The target was a GNAT family acetyltransferase from Cyanobacteriota.

Target sequence: MQLQVQLIRGDDSTFVNAYLVELAQKHVDDYLSLWKSRLNLYVQADKFWDWEFKLRFIASSSNREGYAIECEGETQGLMLMETQMHGSRITEGKRLVYIDGIATAPWNRQDVQRPPRYKGVGSLFLVFARTRSFELGYEGRVGLHSLPGTEKFYDNQGMLDLGQDEDYDDLVYFEYGVWRSYNKSSEGK

Starting binder sequence: MSQDDDRLDFILDKAVLYIASEESGLGPIEVLLVKKSAKGDKRTFKANLKDENGNRYEATLTAERIK

Co-folded model of the target and the binder:
Amino acid sequence: MQLQVQLIRGDDSTFVNAYLVELAQKHVDDYLSLWKSRLNLYVQADKFWDWEFKLRFIASSSNREGYAIECEGETQGLMLMETQMHGSRITEGKRLVYIDGIATAPWNRQDVQRPPRYKGVGSLFLVFARTRSFELGYEGRVGLHSLPGTEKFYDNQGMLDLGQDEDYDDLVYFEYGVWRSYNKSSEGK
Amino acid sequence: MSQDDDRLDFILDKAVLYIASEESGLGPIEVLLVKKSAKGDKRTFKANLKDENGNRYEATLTAERIK
């Protein structure tokens, strides 16, 4: 599977073609050779994430899916999702796509590189996760726990902030409910 | 504190998947929904299960990194 998408080049704000693909060994190799040392150097919250192990686990699991975004020959983002076991907190009893993790390349993170090389990687993953939610019959529902320091991003993407989850390391839980174009103004407007 | 302990989550995922697999010998088991929690180096899954007769169970599984 290969989906053509667009990123924004950080230095001049022009669009650049990119591709969303299934996670494969080449993306893990890029992570190990290019990302991991920089994530450690800049003390990133996801520096201990093991994408090699995540890839191996996906290969043996029917409820996990992995994806990568490629741009100009390099891996720009990685995502892992769980598709069967997680329930919505907005609509009790309904399944959702749970995002186990999103990681962007270190050169695409503002606290590592300014301007970031590319913008829009996380947004594309969220759009895709909603698409998968729809394809699975979950009506666009997506849930995740935000890493510390990324809460504003998910808020700006229109996810509902359901507060710190004291049962999950006090991480803030965010959720998209059922897909409707007007749901962004859910304050009764 | 690690924000990702892949090993703990995957240990518990594998345990839940094994329960629902033919290799378990338990017969058809449906995994309904799992409530997951995380506290530092500890993960807990509360898995809602249903057997072929419609009986419901909640299995609580915990994995913790020790060193």

All structures and binding effects described here were computed, not measured.

## Round 1: F10N and L32A

In the starting binder, the first reference, helical F10 lay against target F53, K54 and F57, while L32, in the first strand, made a backbone hydrogen bond to target R95. Engineered into the reference, F10N and L32A were predicted to loosen binding. No reliable binding pose emerged. Asparagine probably suited the aromatic patch poorly, although the shortening of L32 may also have mattered.

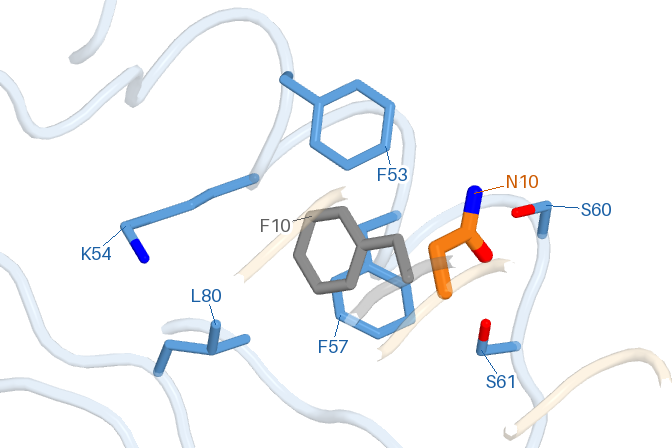
F10N near target F53, K54 and F57, with the old side chain gray, the new one orange and target residues blue. The close-ups each come from a single predicted structure, whose polar contacts are dashed; some don't hold up in repeat predictions, and the text doesn't count them.

## Round 2: D13E and K39Y

Helical D13 formed a salt bridge with target R64, and strand residue K39 hydrogen-bonded to the backbone of target E166. The binder with D13E and K39Y was a much stronger predicted hit and became the reference. E13 kept the bridge and, one methylene longer, also touched target F57 and M85 and hydrogen-bonded to N63, despite nearing acidic E82. Y39 rested on target D167 and hydrogen-bonded to it. Either mutation could have driven the gain.

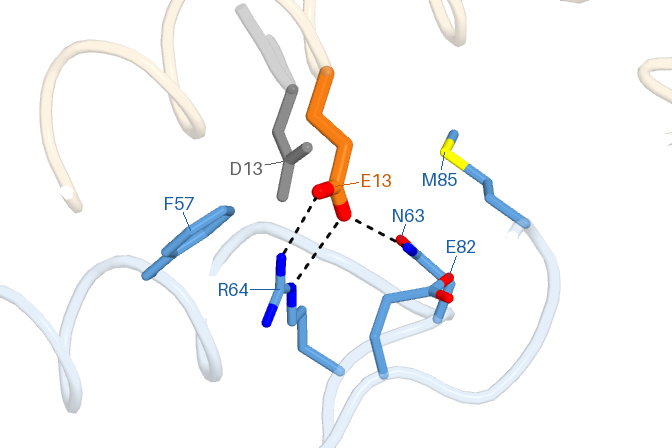
D13E among target F57, N63, R64, E82 and M85.

## Round 3: D6Y and E13W

Helical D6 touched target F53 and paired with K54, while E13 engaged target F57, N63, R64 and M85. Modeling suggested that D6Y with E13W greatly loosened binding relative to the reference. The variant could not be placed with confidence, plausibly because bulky neutral rings had replaced the acids facing target K54 and R64.

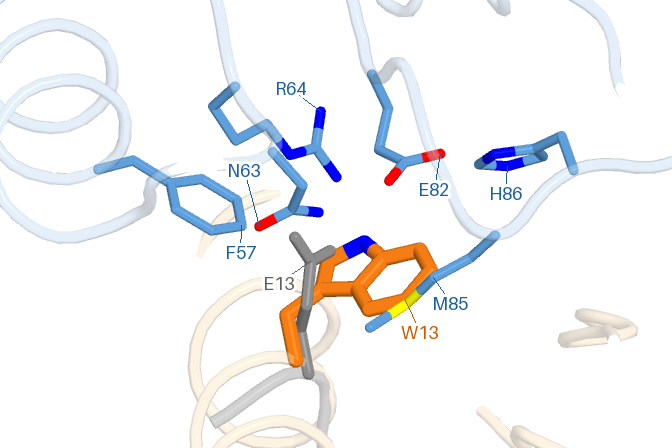
E13W overlaid on the earlier pose, near target F57, N63, R64 and M85.

## Round 4: S37N and A38F

In the first strand, S37 touched target D167, and A38 lay against target Y168, pairing its backbone with D167 and D169. The S37N/A38F mutant was expected to bind less avidly than the reference. N37 gained a hydrogen bond to target D167 and F38 still met Y168, but binder positions 38 and 40 lost their backbone bonds to D169. Larger side chains may have disturbed the fit against this loop.

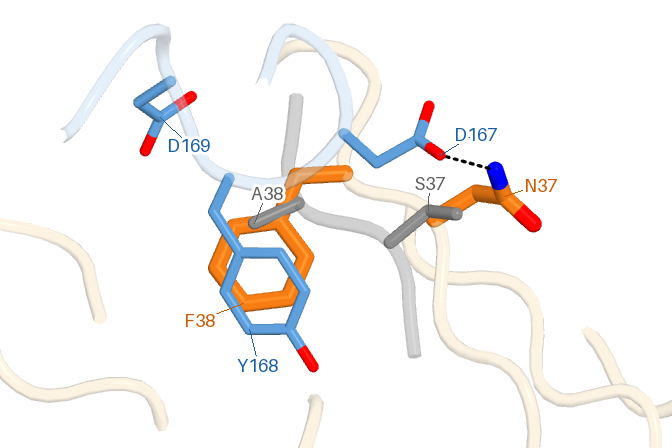
S37N and A38F beside target D167, Y168 and D169.

## Round 5: K35M and R43V

K35 only grazed target D167, whereas R43, in the second strand, leaned on target Y168 and hydrogen-bonded to it. K35M with R43V gave a far worse predicted binder. Neither new residue held a lasting contact, and binder K36 let go of target H86. Removing positive charge beside an acidic target loop was a likely cost.

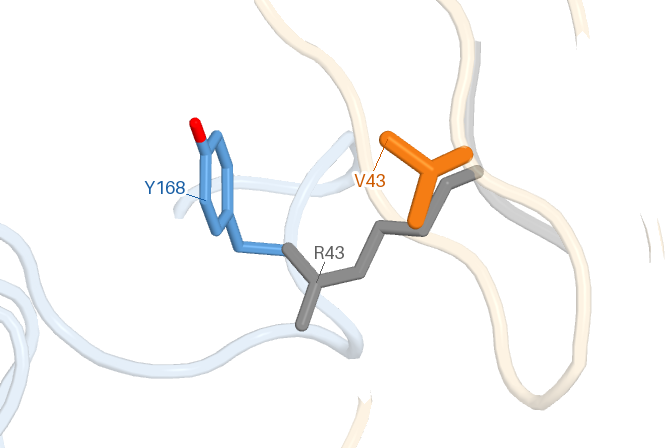
R43V beside target Y168.

## Round 6: F10M and K36T

F10 rested on target F53 and F57. K36 hydrogen-bonded to target H86 and touched Y168, but sat near the like-charged R64. F10M with K36T was expected to strengthen the complex, and the pair entered the reference. M10 covered the same rings, T36 only brushed the target, and binder L32 settled against target G87 and G93. Relief of charge repulsion or methionine's flexibility may have helped.

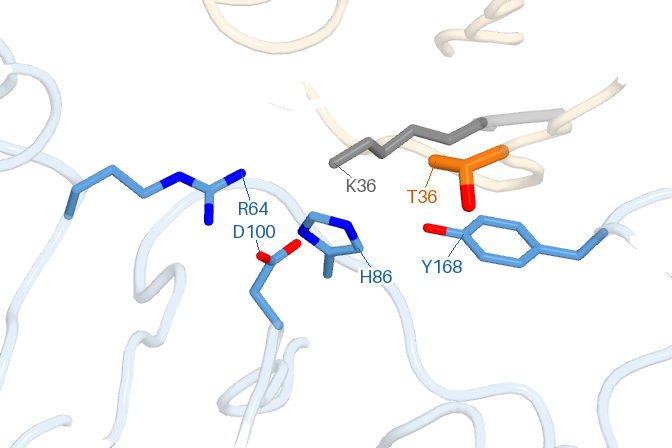
K36T among target R64, H86, D100 and Y168.

## Round 7: V16W and S37K

Helical V16 touched target M85, and S37 touched target D167. Introducing V16W and S37K loosened predicted binding. Both contacts survived, but K37 formed no salt bridge, binder K35 lost one it now had with target D165, and A38 lost its backbone bond to D169. As in round 4, a larger residue at 37 may have unsettled the strand.

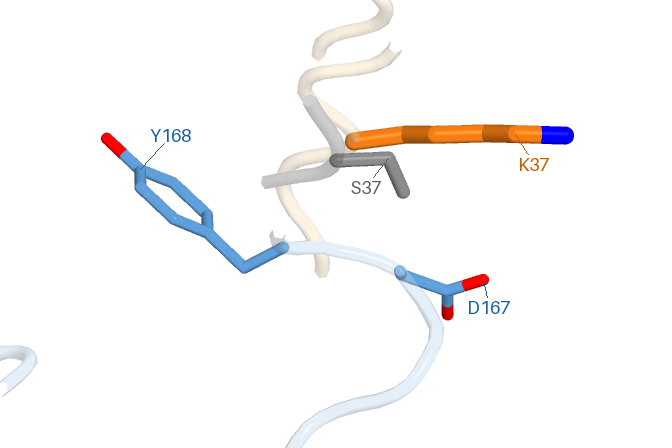
S37K beside target D167 and Y168.

## Round 8: D5F and L32I

Helical D5 sat near the like-charged target D169, and L32 nestled against target G87, G93 and R95. The binder with D5F and L32I was a much weaker computed hit than the reference. F5 reached target F53, F57 and R64, but binder D6 lost F53 and its bridge to K54, while I32 lost target G87. The new ring may have pulled the helix out of position, or isoleucine's branching may have fitted poorly.

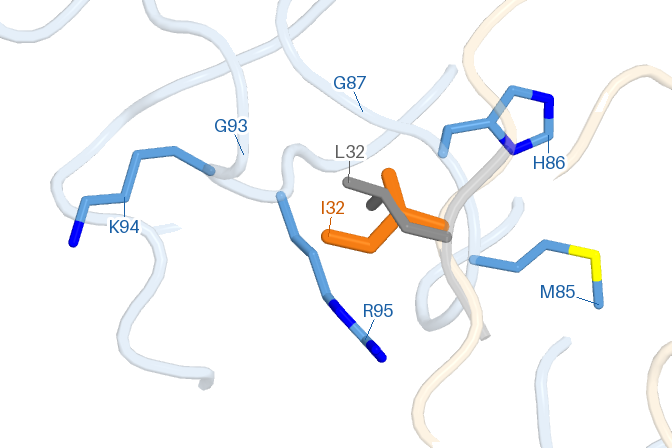
L32I near target G87, G93 and R95.

## Round 9: L32K and K35L

L32 lay on target G87, G93 and R95. K35, although near target R89, formed salt bridges with D165 and D167. The calculations indicated that L32K with K35L sharply loosened binding. No dependable pose was found. The pair likely put a positive charge near target R95 while removing one that the acidic loop favored.

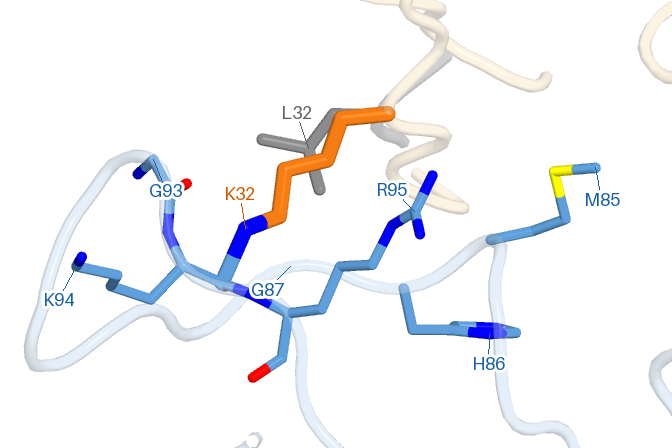
L32K near target G87, G93, K94 and R95.

## Round 10: E13S and L32N

E13 bridged to target R64 and contacted F57, N63 and M85, while L32 covered target G87, G93 and R95. The E13S/L32N mutant was predicted to bind far less avidly than the reference. Its placement was uncertain. Serine lacked glutamate's reach and charge, and asparagine lacked leucine's nonpolar surface, so either could have been responsible.

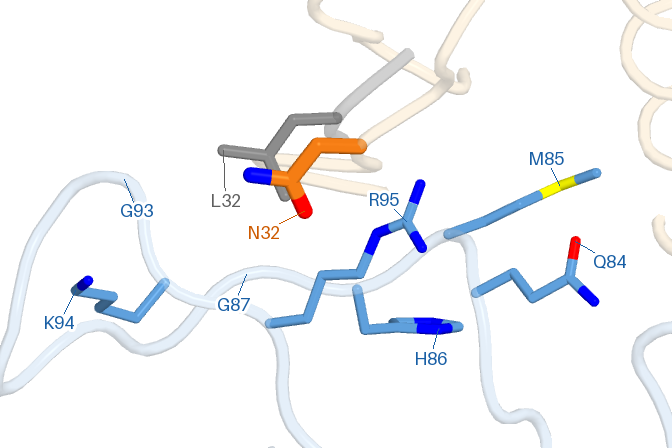
L32N near target M85, G87, G93 and R95.

## Round 11: K14I and L33K

Helical K14 hydrogen-bonded to target S60 and S61. L33 paired its backbone with target M85 and G87 and lay against M85 and H86. K14I with L33K yielded a much worse binder in the prediction. The pose shifted: I14 made no stable contact, K33 merely grazed target E92, and binder V31 and L32 lost contacts too. Lysine may have dislodged the strand, while isoleucine's side chain could not hydrogen-bond.

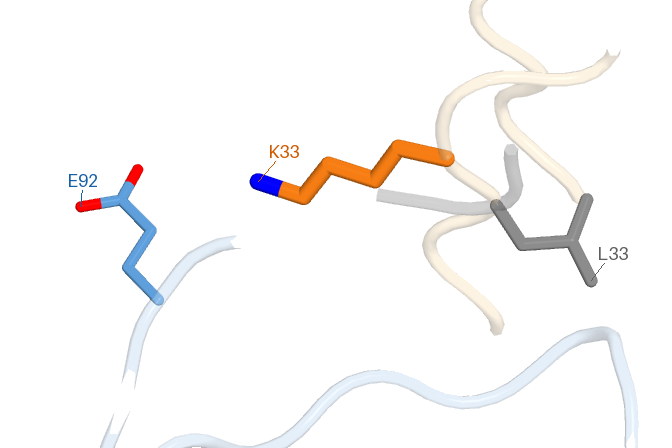
L33K near target E92, with the old binder overlaid on the new pose.

## Round 12: L32F and R43M

L32 touched target G87, G93 and R95, and R43 held target Y168. L32F with R43M was expected to weaken the complex greatly. F32 traded target G93 for H86, and M43 had no persistent partner. The ring may have been too bulky, and methionine, like valine earlier, could not supply arginine's charge or hydrogen bond.

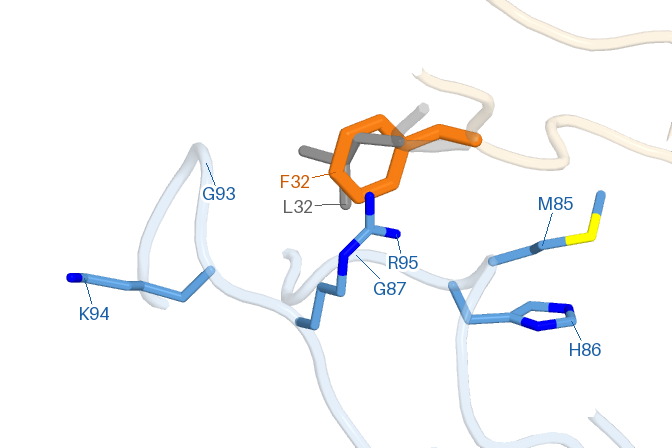
L32F near target H86, G87, G93 and R95.

## Round 13: L17V and R43K

Helical L17 rested on target M85, and R43 hydrogen-bonded to target Y168. Built into the reference, L17V and R43K roughly preserved predicted binding and were not carried forward. V17 still reached target M85, K43 only skimmed Y168, and binder G40 gained a backbone bond to target D169. Positive charge at 43 may therefore have mattered more than arginine's particular contact.

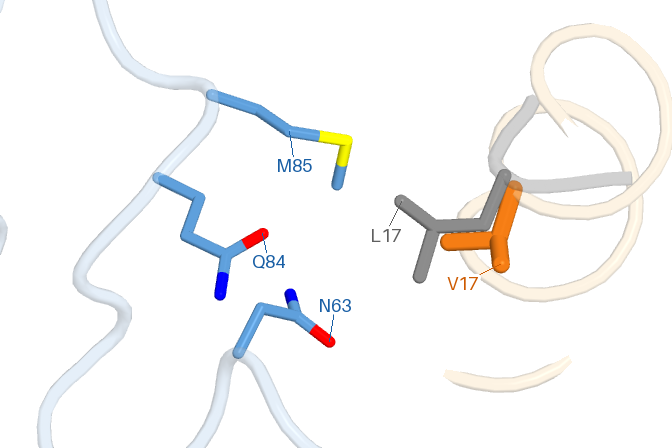
L17V near target N63, Q84 and M85.

## Round 14: K35P and S37D

K35 paired with target D165 and D167, and S37 also touched D167. The binder with K35P and S37D was a far weaker predicted hit than the reference. No trustworthy pose resulted. Proline removed a positive charge and probably distorted the strand, while aspartate brought negative charge to an already acidic surface.

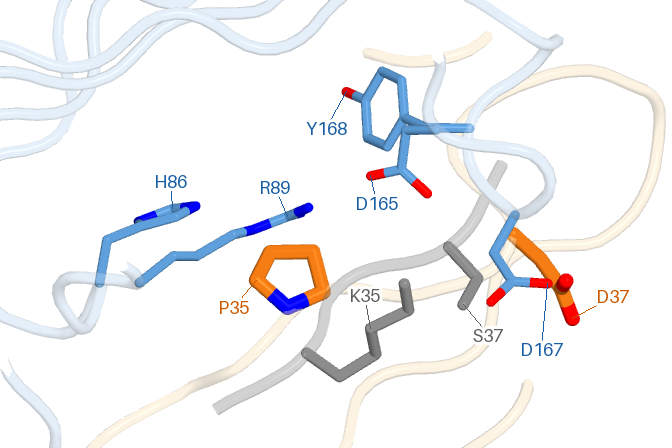
K35P and S37D overlaid on the earlier pose, near target R89, D165 and D167.

## Round 15: D9T and E13P

Helical D9 touched target F57 near the like-charged D100, and E13 engaged target F57, N63, R64 and M85. Modeling suggested that D9T with E13P severely loosened binding. The binding geometry was unresolved. Proline gave up the bridge to target R64 and likely bent the helix, obscuring any effect of T9.

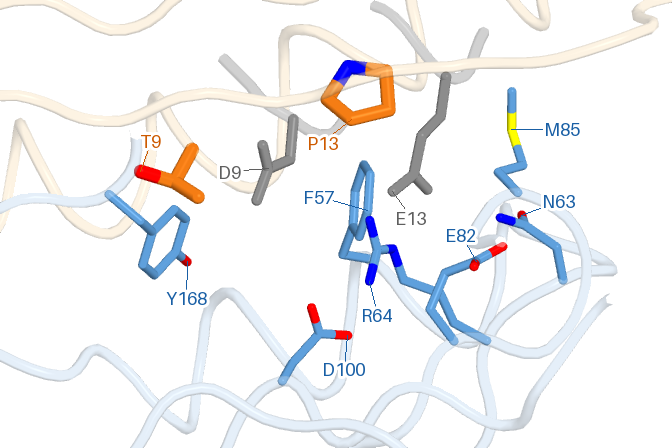
D9T and E13P near target F57, R64, M85 and D100.

## Round 16: Q3F and R7Q

Early in the helix, Q3 touched target D50, and R7 lay on target F53 near the like-charged R56. The Q3F/R7Q mutant was expected to bind much less avidly than the reference. Q7 kept target F53, but F3 found no steady partner. Farther away, binder K14 lost target S61, and L32 lost G87 and G93. The local contacts did not explain so large a drop.

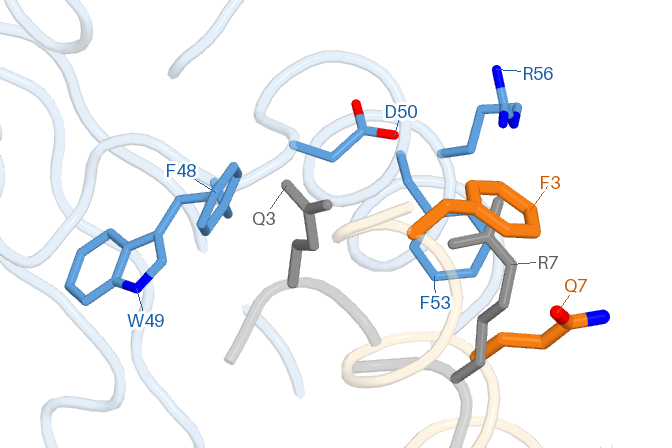
Q3F and R7Q near target F48, D50, F53 and R56.

## Round 17: M1I and L32M

Terminal M1 touched target F48, and L32 lay against target G87, G93 and R95. M1I with L32M made a worse predicted binder. I1 moved to target L147 and L171, and M32 kept leucine's partners while adding K94. However, binder K35 lost its bridge to target D165 and A38 its bond to D169, perhaps outweighing those gains.

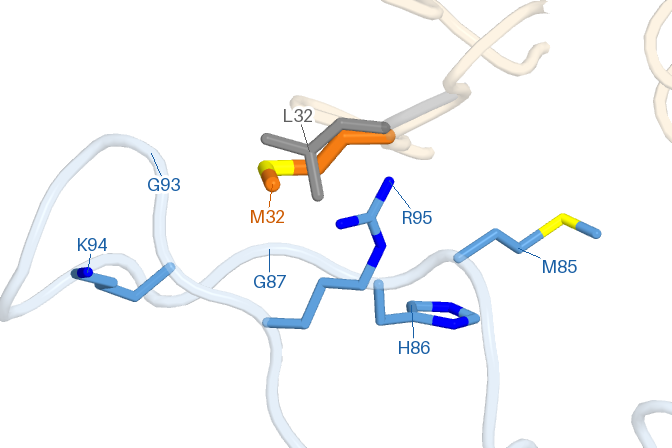
L32M near target G87, G93, K94 and R95.

## Round 18: Q3D and Y39F

Q3 touched target D50, and Y39 rested on target D167 and hydrogen-bonded to it. Q3D with Y39F was expected to weaken the complex. D3 moved to target F48, while F39 stayed on D167 without the hydrogen bond, and binder A38 lost its bond to D169. Tyrosine's hydroxyl probably contributed, although an acid near target D50 may also have hurt.

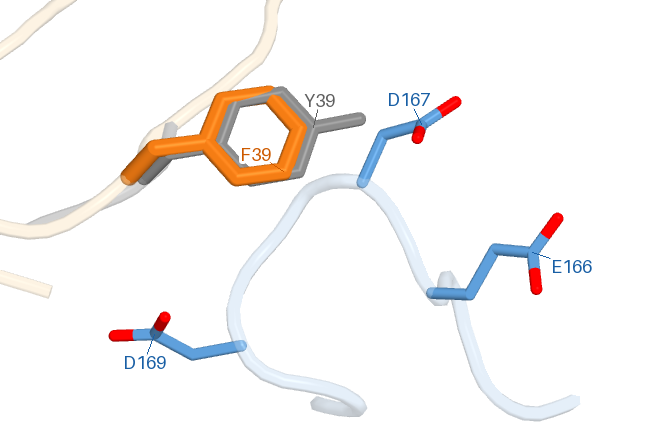
Y39F beside target E166, D167 and D169.

## The final design

The best design was the reference from round 6, carrying F10M, D13E, K36T and K39Y. It had a confidently modeled interface and was predicted to bind far better than the start.

Final binder sequence: MSQDDDRLDMILEKAVLYIASEESGLGPIEVLLVKTSAYGDKRTFKANLKDENGNRYEATLTAERIK

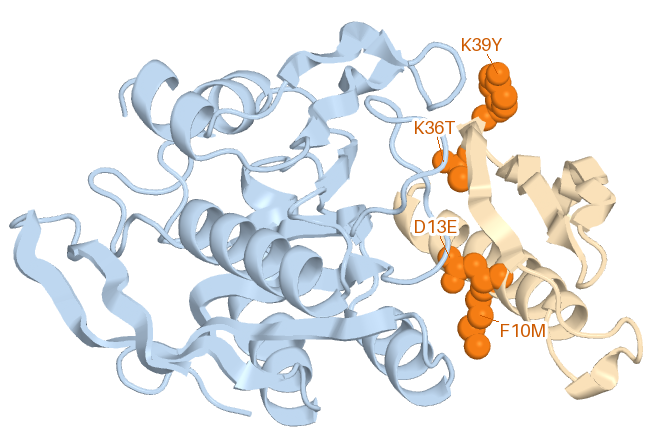
The final complex, with the target pale blue, the binder pale orange and side chains differing from the start as orange spheres.

## What the target favored

Because mutations came in pairs, individual preferences remained inferences. On the binder's helix, the predictions favored a nonpolar residue at 10 against target F53 and F57, an acid at 6 for K54, and glutamate at 13 to reach R64, N63 and M85. Lysine at 14 supplied hydrogen bonds, and either leucine or valine served at 17.

On the strands, they favored leucines at 32 and 33 along target M85–R95. The acidic target loop D165–D169 was best matched by positive residues at binder positions 35 and 43, small ones at 37 and 38, and tyrosine at 39, with neutral threonine at 36.

The predictions argued against replacing L32, removing charges that complemented the target, and placing proline in the helix or strand. They also disfavored added bulk that cost existing salt bridges or backbone hydrogen bonds.